User: A lone tyrosine stands out in this largely helical site on an AraC family transcriptional regulator from Blautia.

Target: MYLQLEVNNIAASANVSPAYLSALFKKNQGISLSDFITSQRISAAARYLTTTTMSLKEISLKCGYANQYYFSTSFKKKMGITPSAYREQHT

Starting nanobody: QVQLQESGGGLVQAGGSLRLSCAASGSISSIIIMTWYRQAPGKQREWVATMFSDGSLFYASSVEGRFTLSRDNAKNTVYLQMNSLKPEDTAVYYCNLIGKDDAYWGQGTQVTVSS

How should I read the results?

Expert: Every structure, and every rise, fall or tie in affinity, is a computational estimate. Numbering is sequential along each chain. Each design makes replacements in the nanobody and is compared with the template, the best design so far.

User: In CDR2, Tyr59 only grazes target Gln40. What does Y59V do?

Expert: Predicted affinity is about the same, so the template stays. Valine makes no steady contact, suggesting this position contributes little.

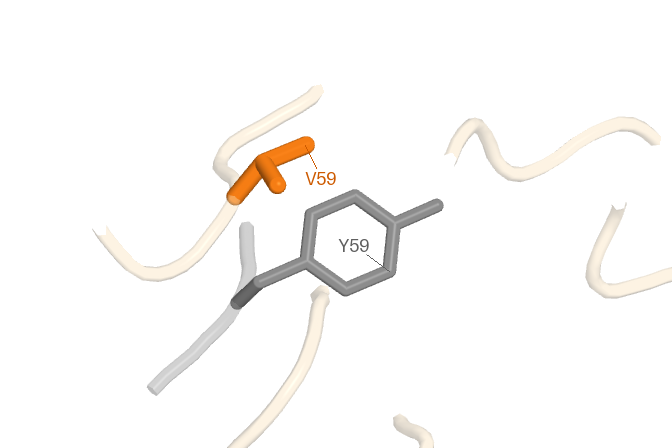
Y59V, with no target residue near enough to draw; close-ups show old side chains gray, new ones orange and target residues blue. Only one of the repeated predictions is pictured each time, with dashes for its possible hydrogen bonds; the text follows the consensus of the predictions, so the two can differ.

User: And I33F, where the CDR1 isoleucine rests against target Phe25?

Expert: Predicted affinity hardly moves, and the template keeps isoleucine. The ring reaches target Leu24 and Gln29 as well as Phe25, so there seems to be room for a larger hydrophobe, but no reward.

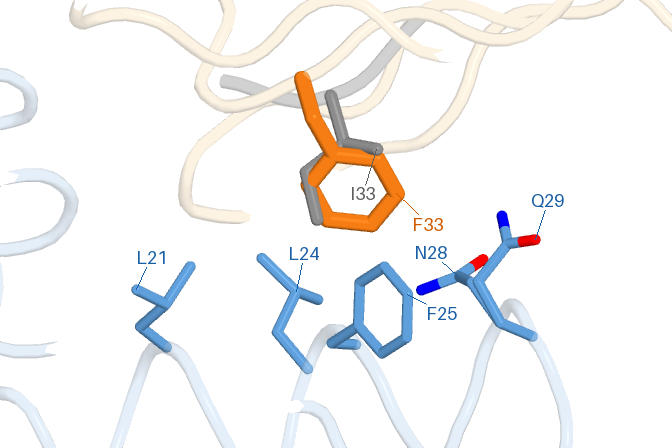
I33F near target Leu24, Phe25 and Gln29.

User: Ile32 in CDR1 touches target Ala14, and Phe52 in CDR2 meets target Ile10, Phe25, Leu33 and Phe36. What about I32L+F52M?

Expert: Predicted affinity decreases, and both are dropped. Leucine adds target Leu21, but methionine misses Phe25, and binder Asp54 loses its backbone hydrogen bond to target Ser13. Either replacement could be responsible.

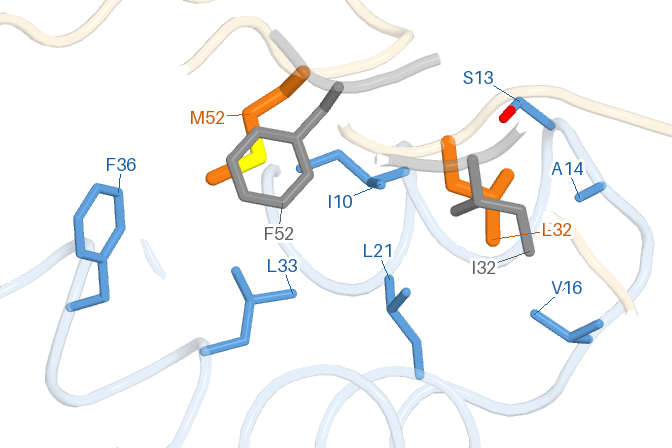
I32L+F52M near target Ile10, Ala14, Leu21 and Phe36.

User: What of N96I, at a CDR3 asparagine that brushes target Asn28?

Expert: It is set aside, as predicted affinity is lower. Isoleucine finds no steady partner, and so small a change in contacts does not explain the loss.

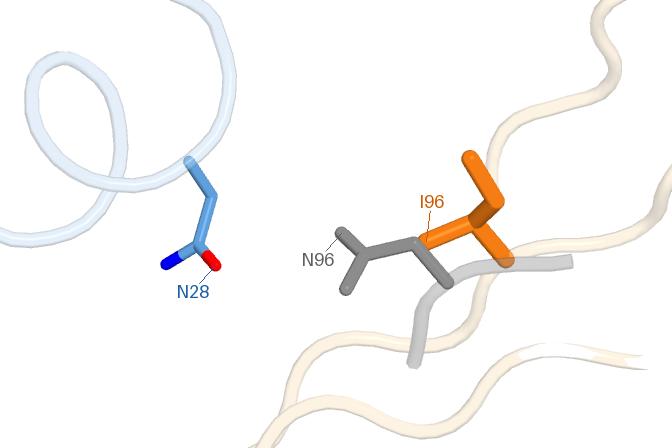
N96I beside target Asn28.

User: Suppose Phe52, among those hydrophobic target residues, gains a hydroxyl through F52Y?

Expert: Predicted affinity increases, and this becomes the template. The pose shifts: Tyr52 keeps target Ile10, meets Ile37 and hydrogen-bonds to Gln40. Binder Thr50 also bonds to Gln40, and binder Ile32 reaches target Leu21, although hydrogen bonds to target Gln29 and Ser13 are lost. Tyrosine probably suits a spot where a hydrophobic surface borders a polar amide.

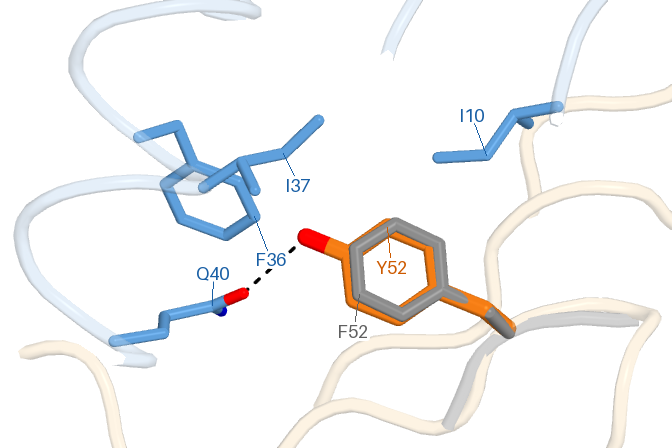
F52Y near target Ile10, Ile37 and Gln40, with the old binder laid onto the new pose.

User: Ile32 now touches target Ala14 and Leu21, while Ile98 in CDR3 covers target Leu24, Phe25 and Asn28. How does I32F+I98T fare?

Expert: Predicted affinity is far lower, and the template stands. No reliable pose emerges. Crowding at 32 or lost hydrophobic surface at 98 could be the cause, but this design cannot separate them.

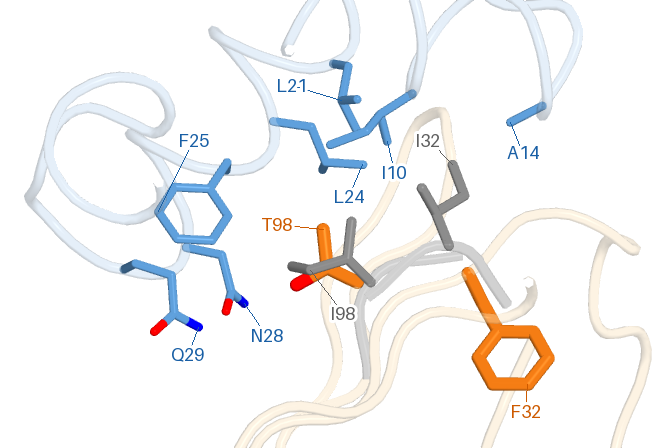
I32F+I98T laid onto the earlier pose, near target Ala14, Leu21, Leu24 and Phe25.

User: Ile33 lies against target Phe25 and Leu33, and Ile98 shares Phe25. What happens with I33K+I98H?

Expert: The pair is discarded after a steep decrease in predicted affinity. The binding mode is uncertain. Burying polar side chains against this greasy patch would plausibly cost them their contact with water, though neither can be blamed individually.

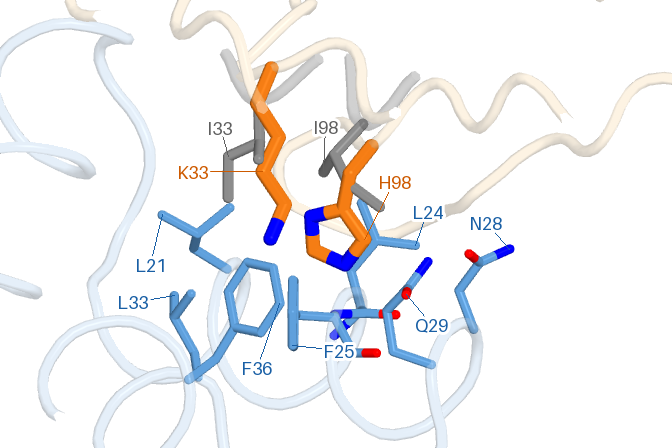
I33K+I98H laid onto the earlier pose, near target Leu24, Phe25 and Leu33.

User: In CDR2, Asp54 has no steady partner, and Phe58 touches target Gln40, Arg41 and Ala44. What about D54N+F58R?

Expert: Predicted affinity is higher, and the template takes both. Asn54 hydrogen-bonds to target Asn9 and, through the backbone, to Ser13. Arg58 lies against target Leu5 and Gln40. An amide, able to donate and accept hydrogen bonds, may suit this polar edge, but the credit cannot be divided.

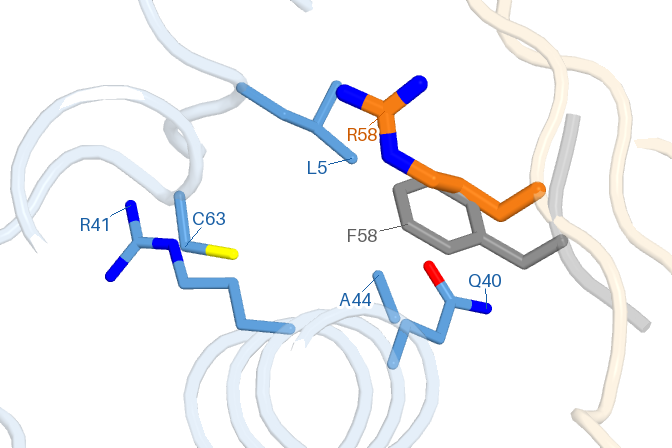
F58R near target Leu5, Gln40, Arg41 and Ala44.

User: What does I33S do to the isoleucine facing target Phe25 and Leu33?

Expert: Predicted affinity decreases sharply, so isoleucine stays. No pose can be trusted. Since phenylalanine is tolerated here, serine is probably too small and polar to cover the patch.

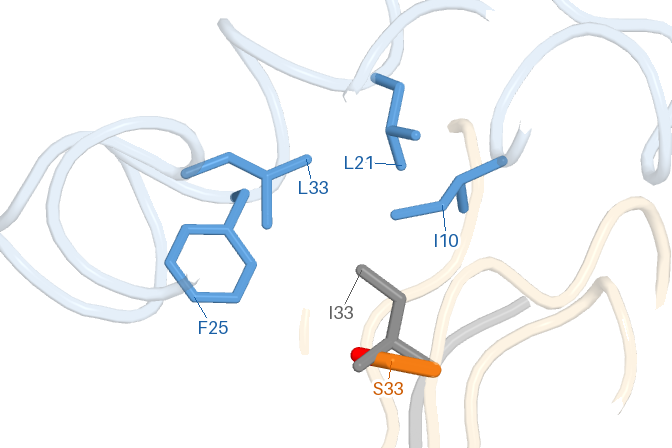
I33S laid onto the earlier pose, near target Phe25 and Leu33.

User: And I33A+D101E, which changes that isoleucine and a CDR3 aspartate skimming target Tyr20?

Expert: Predicted affinity is lower, and neither is kept. Ala33 scarcely reaches target Phe25, while Glu101 still only skims Tyr20. Binder Arg58 gains a salt bridge with target Glu6 but also nears the like charge of Arg41. Lost packing at 33 is a likely cause, though it is not isolated.

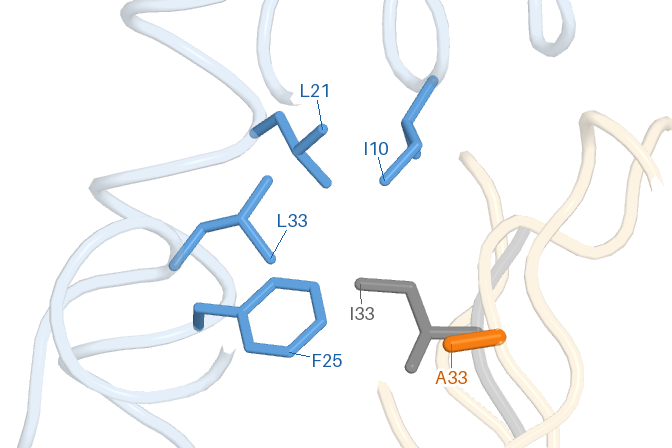
I33A near target Phe25 and Leu33.

User: What about I98T alone, at the contact with target Leu24, Phe25 and Asn28?

Expert: There is a large decrease in predicted affinity, and the template is unchanged. The binder has no dependable pose. Threonine is branched like isoleucine but smaller and polar, so hydrophobic bulk seems necessary. This replacement could by itself account for the I32F+I98T result.

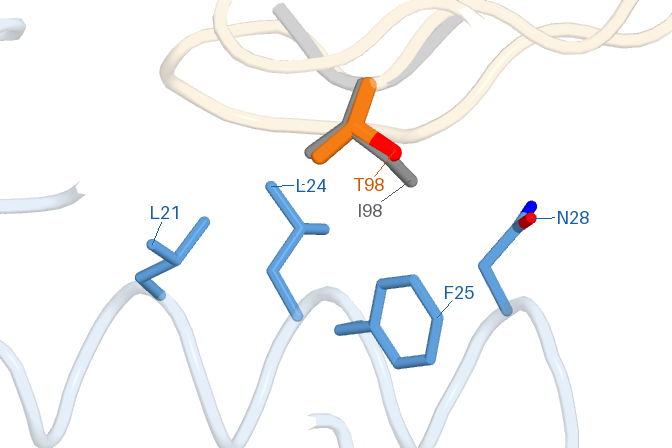
I98T laid onto the earlier pose, near target Leu24, Phe25 and Asn28.

User: Ala103 in CDR3 sits against target Asn28. What follows from A103G?

Expert: Predicted affinity increases, making this the template. Gly103 forms a backbone hydrogen bond to Asn28, perhaps because losing the methyl lets the loop come closer. Elsewhere, binder Arg58 forms a salt bridge with target Glu6 and binder Asn54 meets target Ile10, while contacts with target Leu5 disappear.

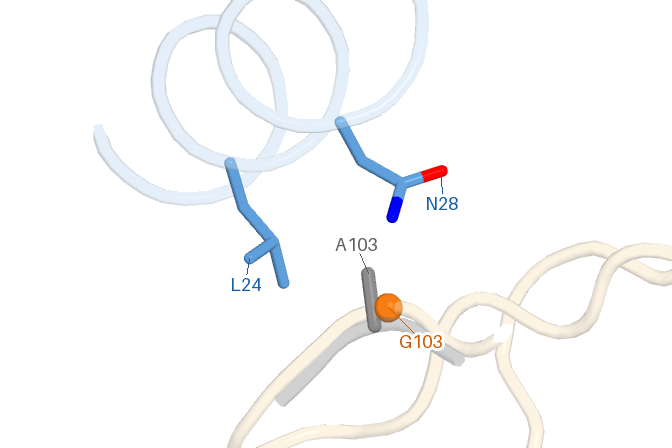
A103G near target Leu24 and Asn28.

User: Lys100 in CDR3 touches target Val16 and makes a backbone hydrogen bond to Tyr20. What if K100E reverses its charge?

Expert: Predicted affinity is much lower, so lysine remains. The binder adopts a different pose, with Glu100 against target Ile31, Phe36 and Ser39 and hydrogen-bonded to Gln40 and Lys78. Lysine has no salt bridge to lose, so its long aliphatic stem may matter, though charge could too.

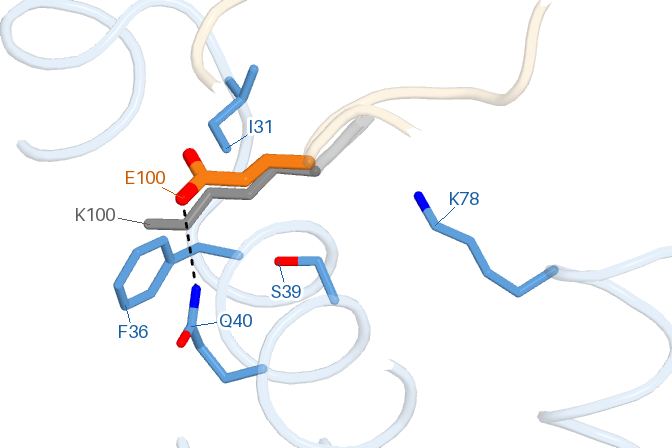
K100E near target Phe36, Gln40 and Lys78, with the old binder laid onto the new pose.

User: In CDR2, Ser53 hydrogen-bonds to target Ser13 and the Ile10 backbone, and Asn54 engages target Asn9, Ile10 and Ser13. How does S53N+N54D do?

Expert: Predicted affinity decreases greatly, and the pair is dropped. No convincing pose is found. Earlier templates tolerate Asp54, which casts suspicion on the bulkier Asn53, but neither is tried alone.

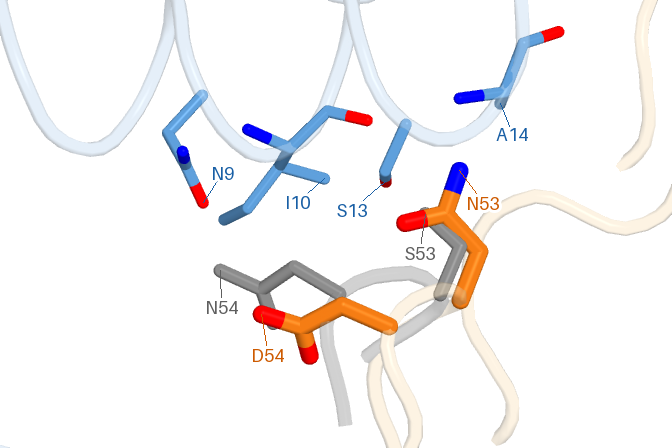
S53N+N54D laid onto the earlier pose, near target Asn9, Ile10 and Ser13.

User: Y52F+N54K changes that same asparagine, plus the tyrosine touching target Ile10 and bonding to Gln40. What results?

Expert: The template holds, because predicted affinity is lower. Phe52 keeps only target Ile10, Lys54 merely touches target Ser13, and binder Ser53 loses its bond to the Ile10 backbone. The missing hydrogen bonds probably matter, though each replacement's share is unknown.

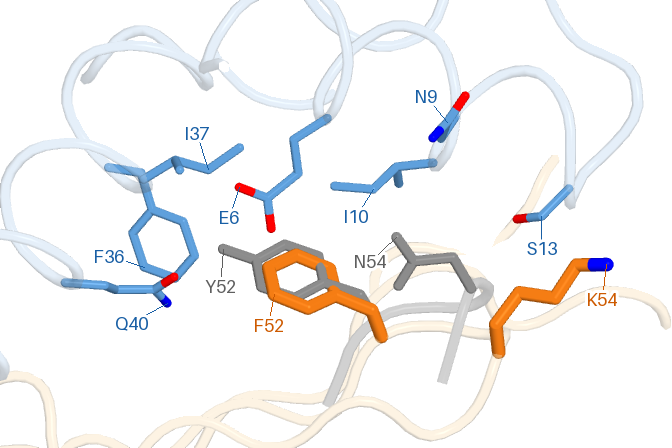
Y52F+N54K near target Asn9, Ile10, Ser13 and Gln40.

User: Ile32 nestles among target Ala14, Val16 and Leu21. What does I32F do alone?

Expert: Predicted affinity is far lower, and isoleucine is retained. Phe32 ends up by target Phe36, Ser39, Gln40 and Ser43, and binder Lys100 loses target Val16. The ring is probably too big for the original niche, so both halves of I32F+I98T appear harmful.

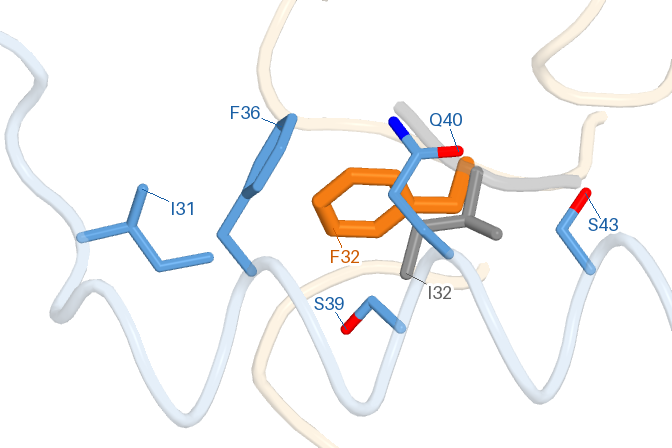
I32F near target Phe36, Ser39, Gln40 and Ser43, with the old binder laid onto the new pose.

User: And Y52I, at the tyrosine spanning target Ile10 and Gln40?

Expert: Predicted affinity decreases, so tyrosine stays. Isoleucine touches only Ile10, and binder Ser53 and Asn54 lose their contacts with it. New bonds from binder Arg58 to target Gln40 and binder Glu64 to target Arg47 evidently do not compensate. Hydrophobicity alone seems insufficient here.

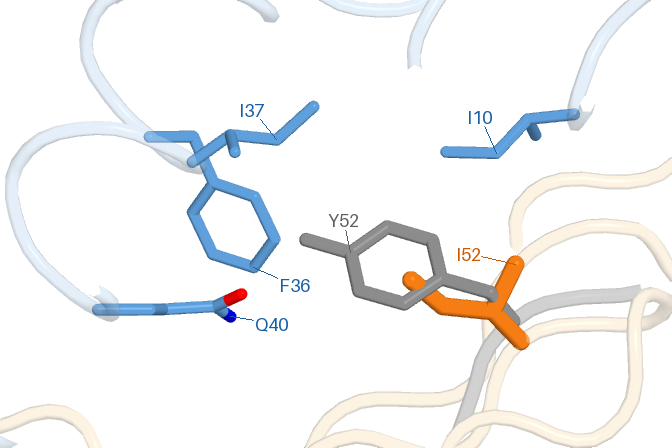
Y52I near target Ile10 and Gln40.

User: Which design is best overall, and what does this target want?

Expert: The best carries F52Y+D54N+F58R+A103G. Its predicted affinity is far higher than at the start, and its interface is confidently modelled.

Final nanobody: QVQLQESGGGLVQAGGSLRLSCAASGSISSIIIMTWYRQAPGKQREWVATMYSNGSLRYASSVEGRFTLSRDNAKNTVYLQMNSLKPEDTAVYYCNLIGKDDGYWGQGTQVTVSS

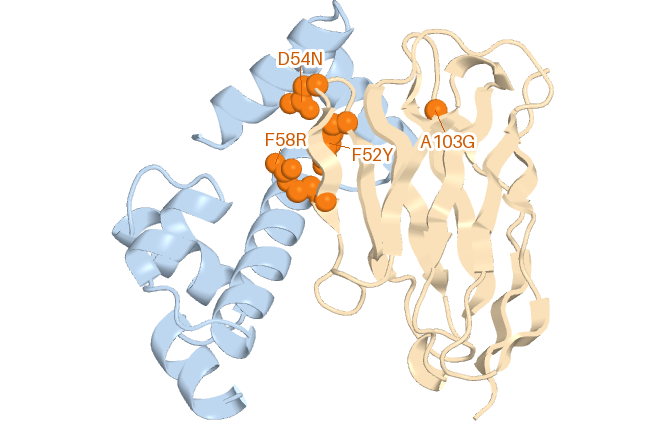
The final complex, target pale blue and binder pale orange, with side chains that differ from the start as orange spheres.

The predictions favor a hydrophobic center: binder Ile32 fitted to target Ala14, Val16 and Leu21, isoleucine or phenylalanine at 33 against target Phe25, and binder Ile98 on target Leu24.

Around it, they favor hydrogen bonds. In CDR2, Tyr52 links target Ile10 and Gln40, Ser53 and Asn54 engage the target from Asn9 to Ser13, and Arg58 pairs with target Glu6, although 54 and 58 are supported only as a pair. In CDR3, Asn96 and Gly103 bond to target Asn28, and Lys100 meets target Val16 and Tyr20.

They disfavor small or polar side chains at 33 and 98, phenylalanine at 32, isoleucine at 52 or 96, and glutamate at 100.